# A minibinder against a Letharia AA1-like domain

A tryptophan sits on one strand of this target, with other aromatic and aliphatic side chains nearby and acidic residues around them. The target is an AA1-like domain-containing protein from Letharia, and the sequence shown may be just one domain of it.

Target sequence: MRLISPSLLASLALAAPYVSGQACSKHQSWNISELAIFTAAPGGESSDLIDFAVVDPLVDYHVNPSESWNYFCQRQLPAGNAGSLADPVDYYTCIGSPTQFKWDGVRLSLKEVVECGGNNVTATGTSKPVFATDCYATDANGADGEWCLATYDFNITITFT

The binder is a 70-residue miniprotein that meets the target mainly through its strands.

Starting design: MKRFRPEWYKTEETNLEKVKEAVLELAKELGLEPEVKEEPGVIRIELSNGTKITLWLSDGKANIKINTYD

The two are predicted to dock like this:
Amino acid sequence: MRLISPSLLASLALAAPYVSGQACSKHQSWNISELAIFTAAPGGESSDLIDFAVVDPLVDYHVNPSESWNYFCQRQLPAGNAGSLADPVDYYTCIGSPTQFKWDGVRLSLKEVVECGGNNVTATGTSKPVFATDCYATDANGADGEWCLATYDFNITITFT
Amino acid sequence: MKRFRPEWYKTEETNLEKVKEAVLELAKELGLEPEVKEEPGVIRIELSNGTKITLWLSDGKANIKINTYD
């Protein structure tokens, strides 16, 4: 059950207990879109925020499968300028999803635990440098600061361990 | 290439469902058809003109992000 397209793999992955479940494809990628970074104005009540949408090719491998392929990932800093959005070490959980992400200021990394071939495995990947360079200032409704946007979608190739 | 423009609104409302209902009523007034997807902690609404609205709680208060497209 290792050489078949994802859709064919799903049709061949019958639920019976057996030597292994459906193996994960080593060529899968997350697709990232609408990455946006908000930098709060100094001394304001707003806080820094990063968010993006993910098309998750691993939904069929989740321990609790979902009908949705799209996840919203967001990290919002506490008000008062505590900390930094750029965190080269820690992962943060996406909203409503077991998927986690890390933003180091340049590259986006994703991590999620899935079930492949009857075992829990960790899917990880790191993007090429992300250029969130489409910027504009805003002060709407208490969110005083600047948006910087990546105006292109990009893929993160998945590695299983 | 899709260009999008987020707007972020911070509110004092503590009930996210009330905010959802208000957004849906506004969409109806504007003649836009909504598609709603609810996940734990977040409500996503896509309008028929392509506008995407995201609702979440932060510090117990509703936040609204609206993405519009050129």

Nothing here is tested at the bench, so every structure and every change in binding is a computed prediction. Each variant carries one binder mutation, made on the best design so far and compared with it.

At the start, the binder's first strand runs past the target's Tyr136, Trp147 and Leu149. Its other strands face the target's Glu34, Asp51 and the stretch from Ser68 to Gln76.

## The first strand and two loops

The R3I mutant is predicted to bind the target about as well as the starting design. The binder's Arg3, in the loop before the first strand, forms a salt bridge with target Asp134, whereas isoleucine only grazes it. The bridge seems dispensable, perhaps because the binder's Arg5 pairs with the same aspartate. The mutation is not kept.

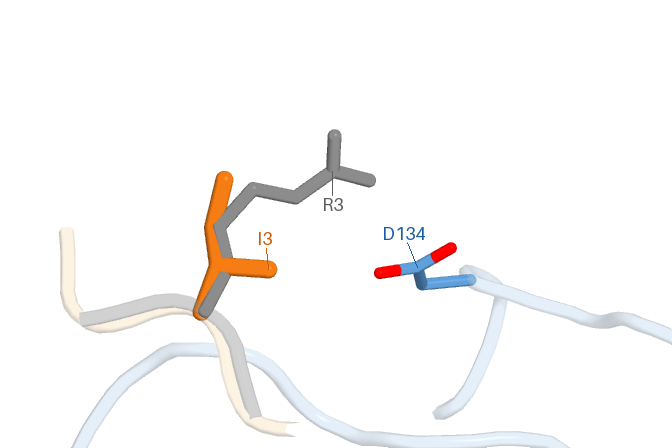
R3I beside target Asp134, with the old side chain in gray, the new one in orange and target residues in blue. The close-ups each come from a single predicted structure, whose polar contacts are dashed; only those that persist from model to model count as bonds in the text.

If G41N is introduced, predicted binding stays about the same. The binder's Gly41 lies in a loop and just brushes target Ile95, and asparagine finds no lasting partner. With so little contact either way, the neutral result is unsurprising, and glycine stays.

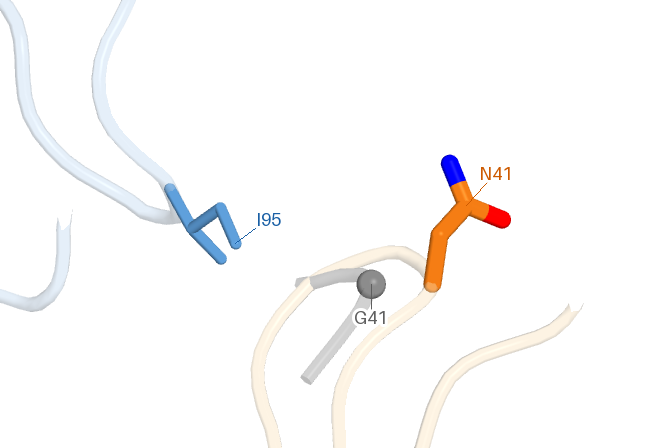
G41N near target Ile95.

Introduce P6I and the prediction is an improvement in binding. The binder's Pro6, in the first strand, lies against target Tyr136, Trp147 and Leu149, with backbone hydrogen bonds to the first two. Isoleucine keeps the bond to Tyr136 and the packing against Trp147 and Leu149. Nearby, binder Trp8 gains a backbone hydrogen bond with target Ala143 and binder Tyr9 reaches target Gly142, while binder Phe4 leaves target Ala36.

Isoleucine suits a strand better than proline does, so it plausibly helps this segment settle while still fitting the hydrophobic surface. P6I is carried forward.

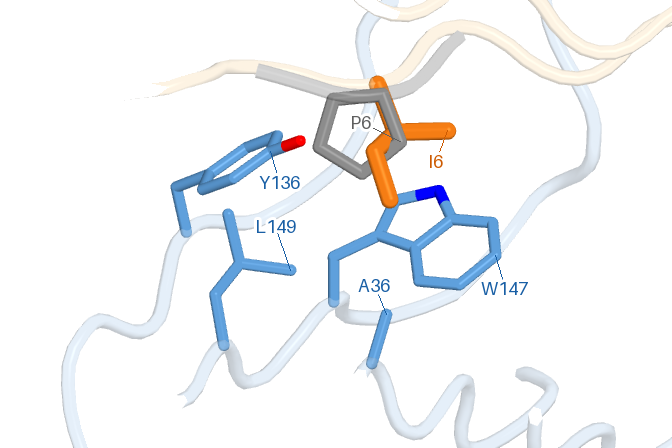
P6I among target Ala36, Tyr136, Trp147 and Leu149.

## The target's acidic residues

With Y69I in place, the binder is expected to bind much less readily. Its Tyr69, on the fifth strand, rests against target Glu34 and hydrogen bonds to it. Isoleucine is shorter, has no hydroxyl and holds no steady contact. The salt bridge between binder Arg5 and target Asp134 also disappears, so the cost may extend beyond the mutated site. Tyrosine stays.

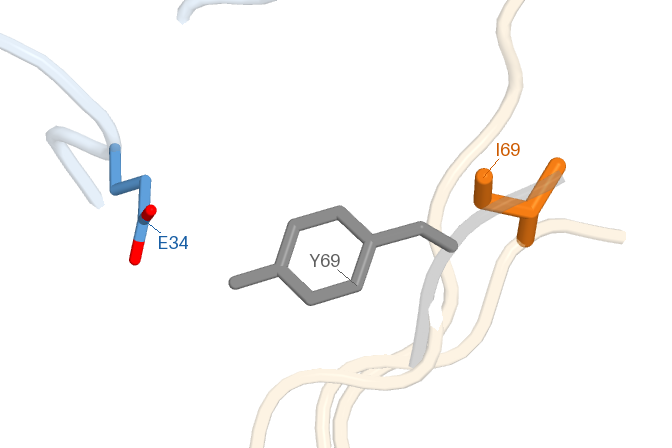
Y69I next to target Glu34.

With R5E, the modelled grip on the target weakens. The binder's Arg5, on the first strand, pairs with target Asp134 and lies against target Tyr136. Glutamate brings a like charge toward the aspartate and only skims target Tyr136 and Leu149.

Binder Lys10 picks up target Gly142 and Ala143, but the Trp8 and Tyr9 contacts that came with P6I are lost, as is the hydrogen bond from binder Asn67 to target Glu34. The charge reversal probably unsettles the strand, and it is dropped.

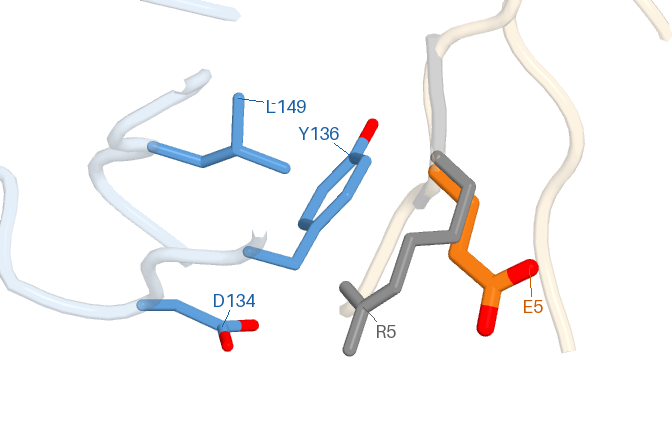
R5E with target Asp134, Tyr136 and Leu149.

The K65Y mutant is predicted to bind far less avidly than the best design so far. The binder's Lys65, on the fifth strand, packs against target Trp147 and Asp51 and forms a salt bridge with the latter. The tyrosine variant cannot be placed on the target with confidence, so its contacts are unknown. A bulky neutral ring is presumably a poor substitute for a flexible, positively charged chain here. Lysine stays.

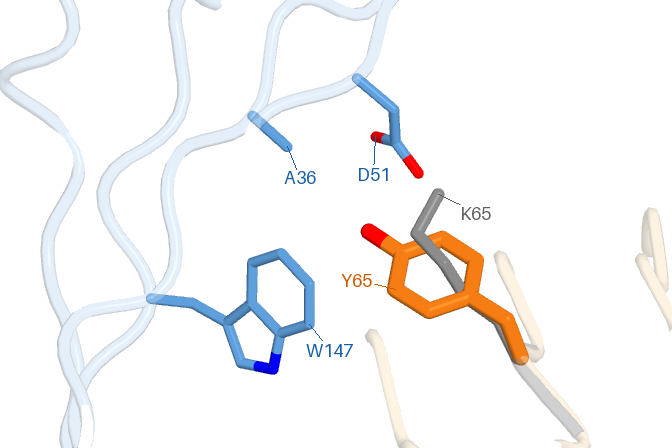
K65Y laid onto the earlier design's pose, with target Ala36, Asp51 and Trp147.

## The second and third strands

If R44V is introduced, binding is expected to stay much the same. In the best design so far, the binder's Arg44, on the third strand, only grazes target Asn70, Tyr71 and Phe72. Valine makes no steady contact, while binder Glu39 comes to rest on target Gly96. Little seems to be given up or gained, and arginine stays.

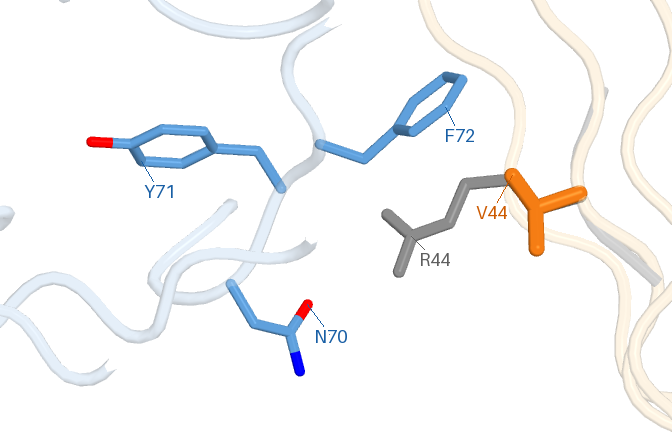
R44V near target Asn70, Tyr71 and Phe72.

Introduce E39I and the computed result is stronger binding. The binder's Glu39, on the second strand, hardly reaches target Ser68 and Ile95, whereas isoleucine packs against target Trp69 and Tyr71. The binder's Lys37 and Arg44 also settle on Trp69, and Arg44 gains a salt bridge with target Glu34.

In exchange, binder Lys10 loses its hydrogen bond to the backbone of target Glu45, and binder Trp56 loses its packing on target Leu49 and its hydrogen bond to target Gln76. Replacing a charge with a hydrophobic side chain appears to let a cluster form around the aromatic rings, outweighing those losses. E39I is carried forward alongside P6I.

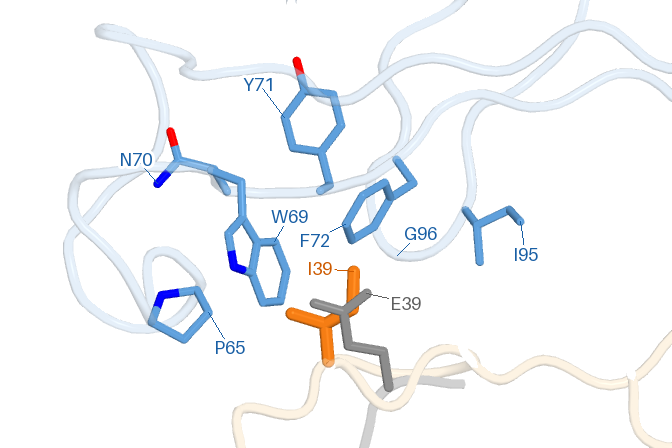
E39I facing target Trp69, Tyr71 and their neighbours.

With E38W added, the binder is predicted to bind less readily. Its Glu38, on the second strand, has no lasting contact with the target. Tryptophan does reach target Trp69, but the binder's Lys37, Ile39 and Arg44 all lose their hold on that ring. The new contact seems to come at the expense of a better arrangement, so it is not kept.

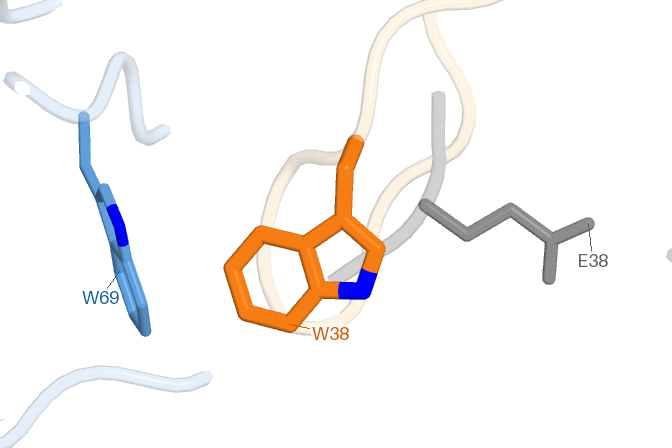
E38W beside target Trp69.

With K37R, the modelled grip is weaker. The binder's Lys37, also on the second strand, lies against target Trp69, while arginine merely brushes target Asn70. The positive charge is preserved, which suggests that the shape of the side chain matters here. Lysine stays.

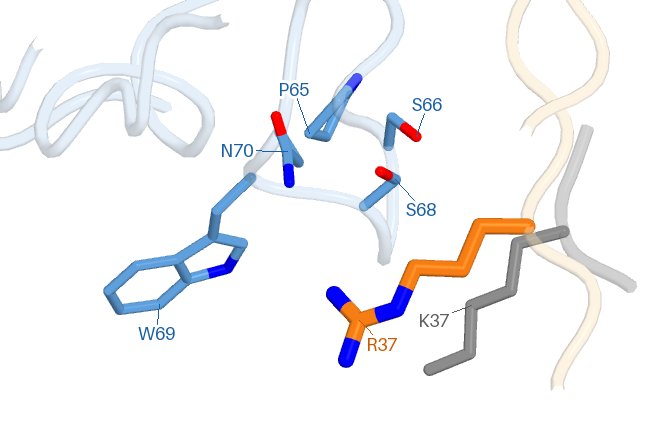
K37R near target Ser68, Trp69 and Asn70.

## The first strand and the target's aromatic rings

The R5M mutant is expected to bind far less avidly than the best design so far. Like the binder's Arg5, methionine packs on target Tyr136, but it cannot form the salt bridge with target Asp134. Binder Trp56 regains target Leu49 and Gln76, while binder Lys37 and Ile39 leave target Trp69, and Ile39 also leaves target Tyr71.

Since a neutral replacement suffers too, repulsion alone is unlikely to explain the R5E result. The salt bridge itself appears to matter, and arginine stays.

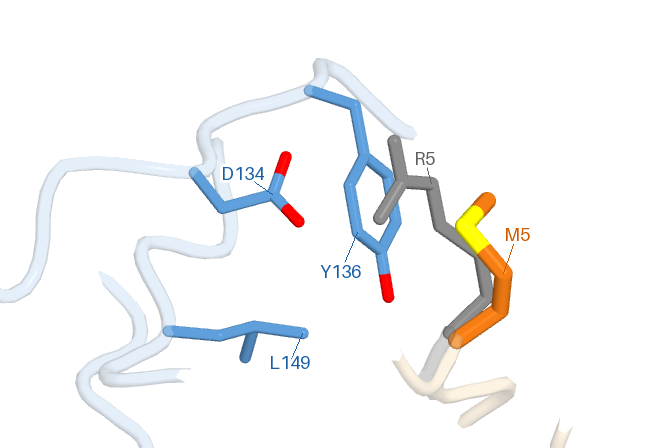
R5M with target Asp134, Tyr136 and Leu149.

If W8F is introduced, predicted binding weakens sharply. The binder's Trp8, on the first strand, nestles among target Phe38, Leu49, Gln76, Ala143 and Trp147, with a backbone hydrogen bond to Ala143. Phenylalanine keeps only Leu49, and binder Tyr9 slips off target Gly142. The smaller ring apparently cannot span this pocket, so tryptophan is retained.

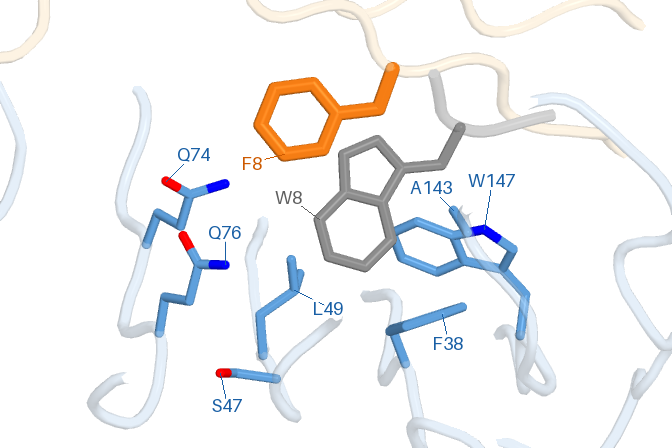
W8F among target Phe38, Leu49, Gln76, Ala143 and Trp147.

Introduce K37L and the prediction is a decline in binding. The binder's Lys37 rests on target Trp69, but leucine makes no steady contact. A new backbone hydrogen bond between binder Pro40 and target Gly96 does not make up the difference. Together with K37R, this suggests that lysine's slender chain fits the ring in a way that neither charge nor hydrophobicity alone reproduces. The mutation is dropped.

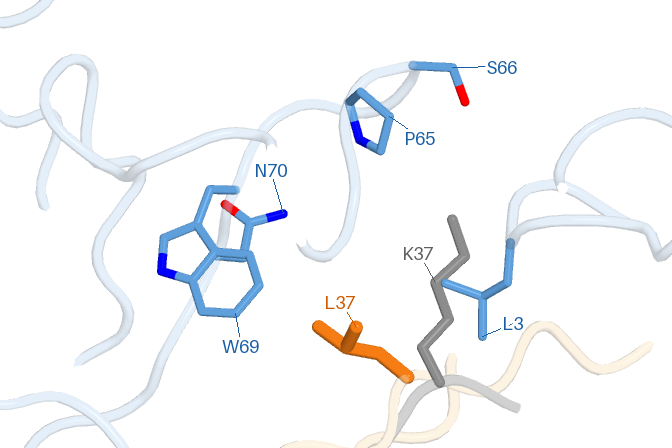
K37L near target Pro65, Trp69 and Asn70.

With I6W in place, the binder is expected to bind much less readily. Its Ile6 packs on target Trp147 and Leu149 and makes a backbone hydrogen bond to target Tyr136. Tryptophan keeps Trp147, reaches target Ala36 and Asp51, and hydrogen bonds to the aspartate, but it gives up Tyr136 and Leu149, and the binder shifts on the target.

Binder Ile39, Trp56 and Tyr69 gain contacts with target Gly96, Phe72 and Glu34, respectively. However, binder Trp8 comes away from target Phe38 and Ala143. The large ring probably pushes the strand out of its seat, so isoleucine stays.

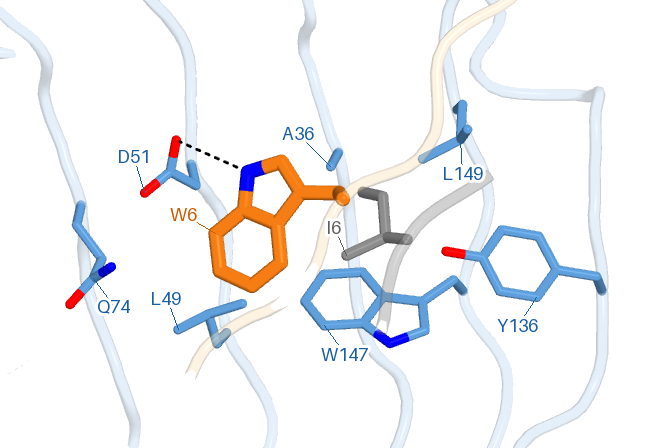
I6W with target Ala36, Asp51, Tyr136, Trp147 and Leu149.

## Around the target's Trp69 and Glu34

With P40R, the modelled grip is far weaker. The binder's Pro40, in the loop after the second strand, only skims target Ile95 and Gly96. Arginine packs on Gly96, but binder Ile39 and Arg44 both lose target Trp69. Proline may hold the turn in a shape that presents those side chains to the ring, and it is retained.

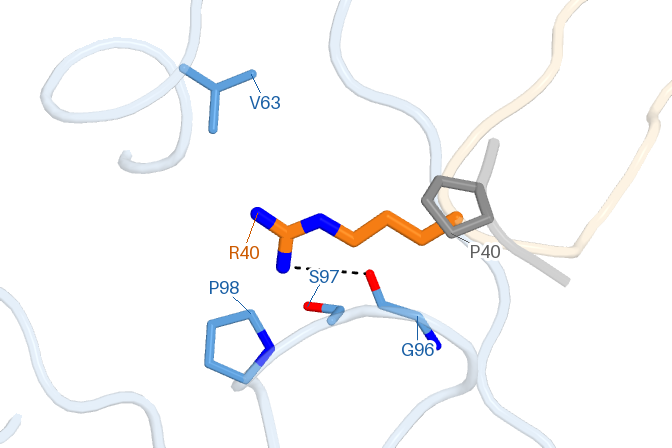
P40R near target Val63, Gly96, Ser97 and Pro98.

The E38N mutant is predicted to bind less avidly than the best design so far. Neither glutamate nor asparagine at this binder position has a steady target contact. Binder Ile39 and Pro40 gain target Asn70 and Gly96, while binder Lys37 loses target Trp69 and binder Arg44 loses target Phe72.

Direct contacts do not explain the result. As with E38W, changing this residue may disturb how its neighbours sit. Glutamate stays.

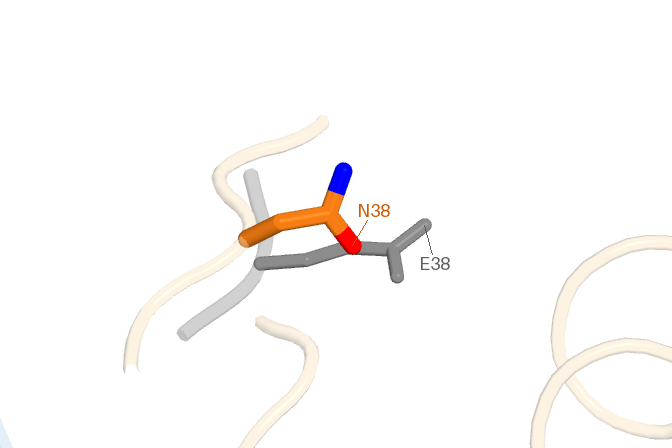
E38N, with no target residue close enough to be drawn.

If K52Y is introduced, binding is expected to weaken greatly. The binder's Lys52, on the fourth strand, forms a salt bridge with target Glu34, which tyrosine hardly touches. Losing the charge pair is the likely cause, and the mutation is not kept.

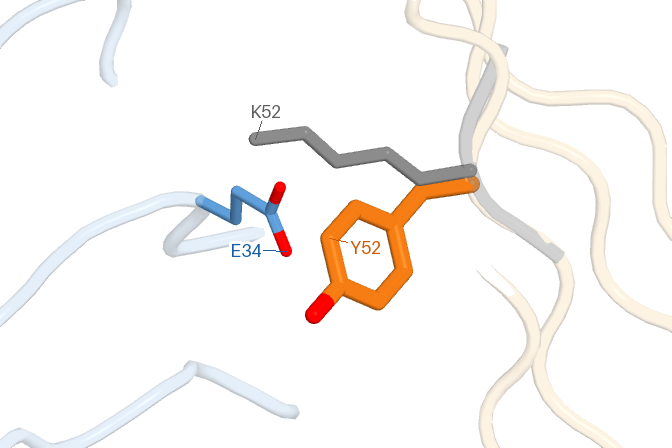
K52Y next to target Glu34.

Introduce I39T and the computed result is weaker binding. The binder's Ile39 packs against target Trp69 and Tyr71, whereas threonine keeps only Tyr71. Binder Arg44 also comes away from target Trp69 and Phe72. Threonine is branched like isoleucine but smaller and more polar, so the cluster seems to need hydrophobic bulk here. Isoleucine stays.

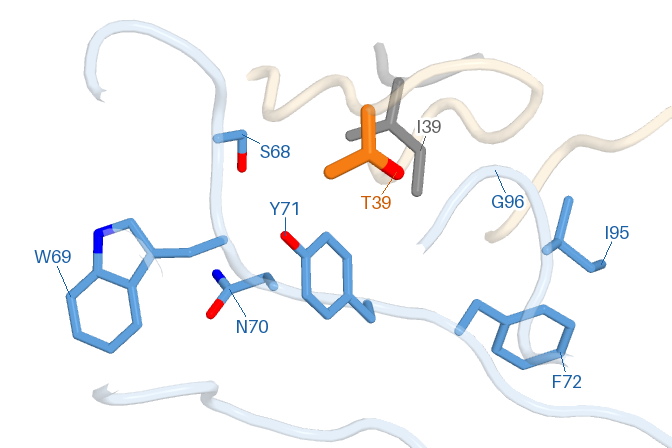
I39T facing target Trp69, Tyr71 and the surrounding residues.

With R5E tried again, now alongside E39I, the binder is predicted to bind far less readily. The salt bridge from its Arg5 to target Asp134 is lost, and glutamate only grazes target Tyr136. Binder Trp8 loses its backbone bond with target Ala143, binder Tyr9 leaves target Gly142, and binder Lys37 leaves target Trp69. Binder Pro40 gains target Gly96. The added aromatic packing evidently does not make the charge pair expendable, and arginine stays.

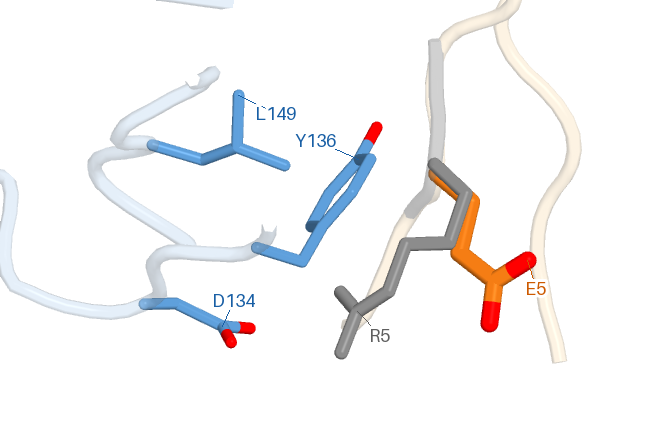
R5E in the design carrying E39I, with target Asp134, Tyr136 and Leu149.

## The whole interface

The best design overall carries P6I and E39I. It is predicted to bind far better than the starting design, and its interface is modelled with confidence.

Final design: MKRFRIEWYKTEETNLEKVKEAVLELAKELGLEPEVKEIPGVIRIELSNGTKITLWLSDGKANIKINTYD

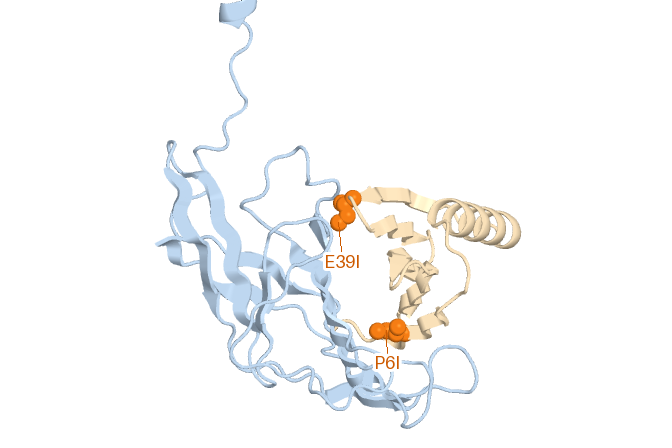
The final complex, with the target in pale blue, the binder in pale orange and the side chains that differ from the start as orange spheres.

## What the predictions favor

On the binder's first strand, the predictions favor tryptophan at position 8, filling the pocket around target Phe38, Leu49 and Trp147. Beside it, position 6 does best with isoleucine, a medium-sized hydrophobic residue lying against target Trp147 and Leu149. Shrinking the first or enlarging the second is strongly disfavored.

The target's acidic residues call for positive partners: binder Arg5 for Asp134, Lys52 for Glu34 and Lys65 for Asp51. Every replacement tried at these positions lowers predicted binding. Tyrosine is also preferred to isoleucine at binder position 69, although its contact with target Glu34 is not a steady feature of the final model.

At target Trp69 and Tyr71, the predictions favor the binder's hydrophobic Ile39, supported by Lys37. Binder Glu38 and Pro40 are best left alone, probably because they position their neighbours. Binder positions 3 and 41 tolerate the changes tried, as does 44, though only tested before it joins this cluster. Above all, the predictions argue against adding a large side chain for a new contact when it dislodges the packing already there.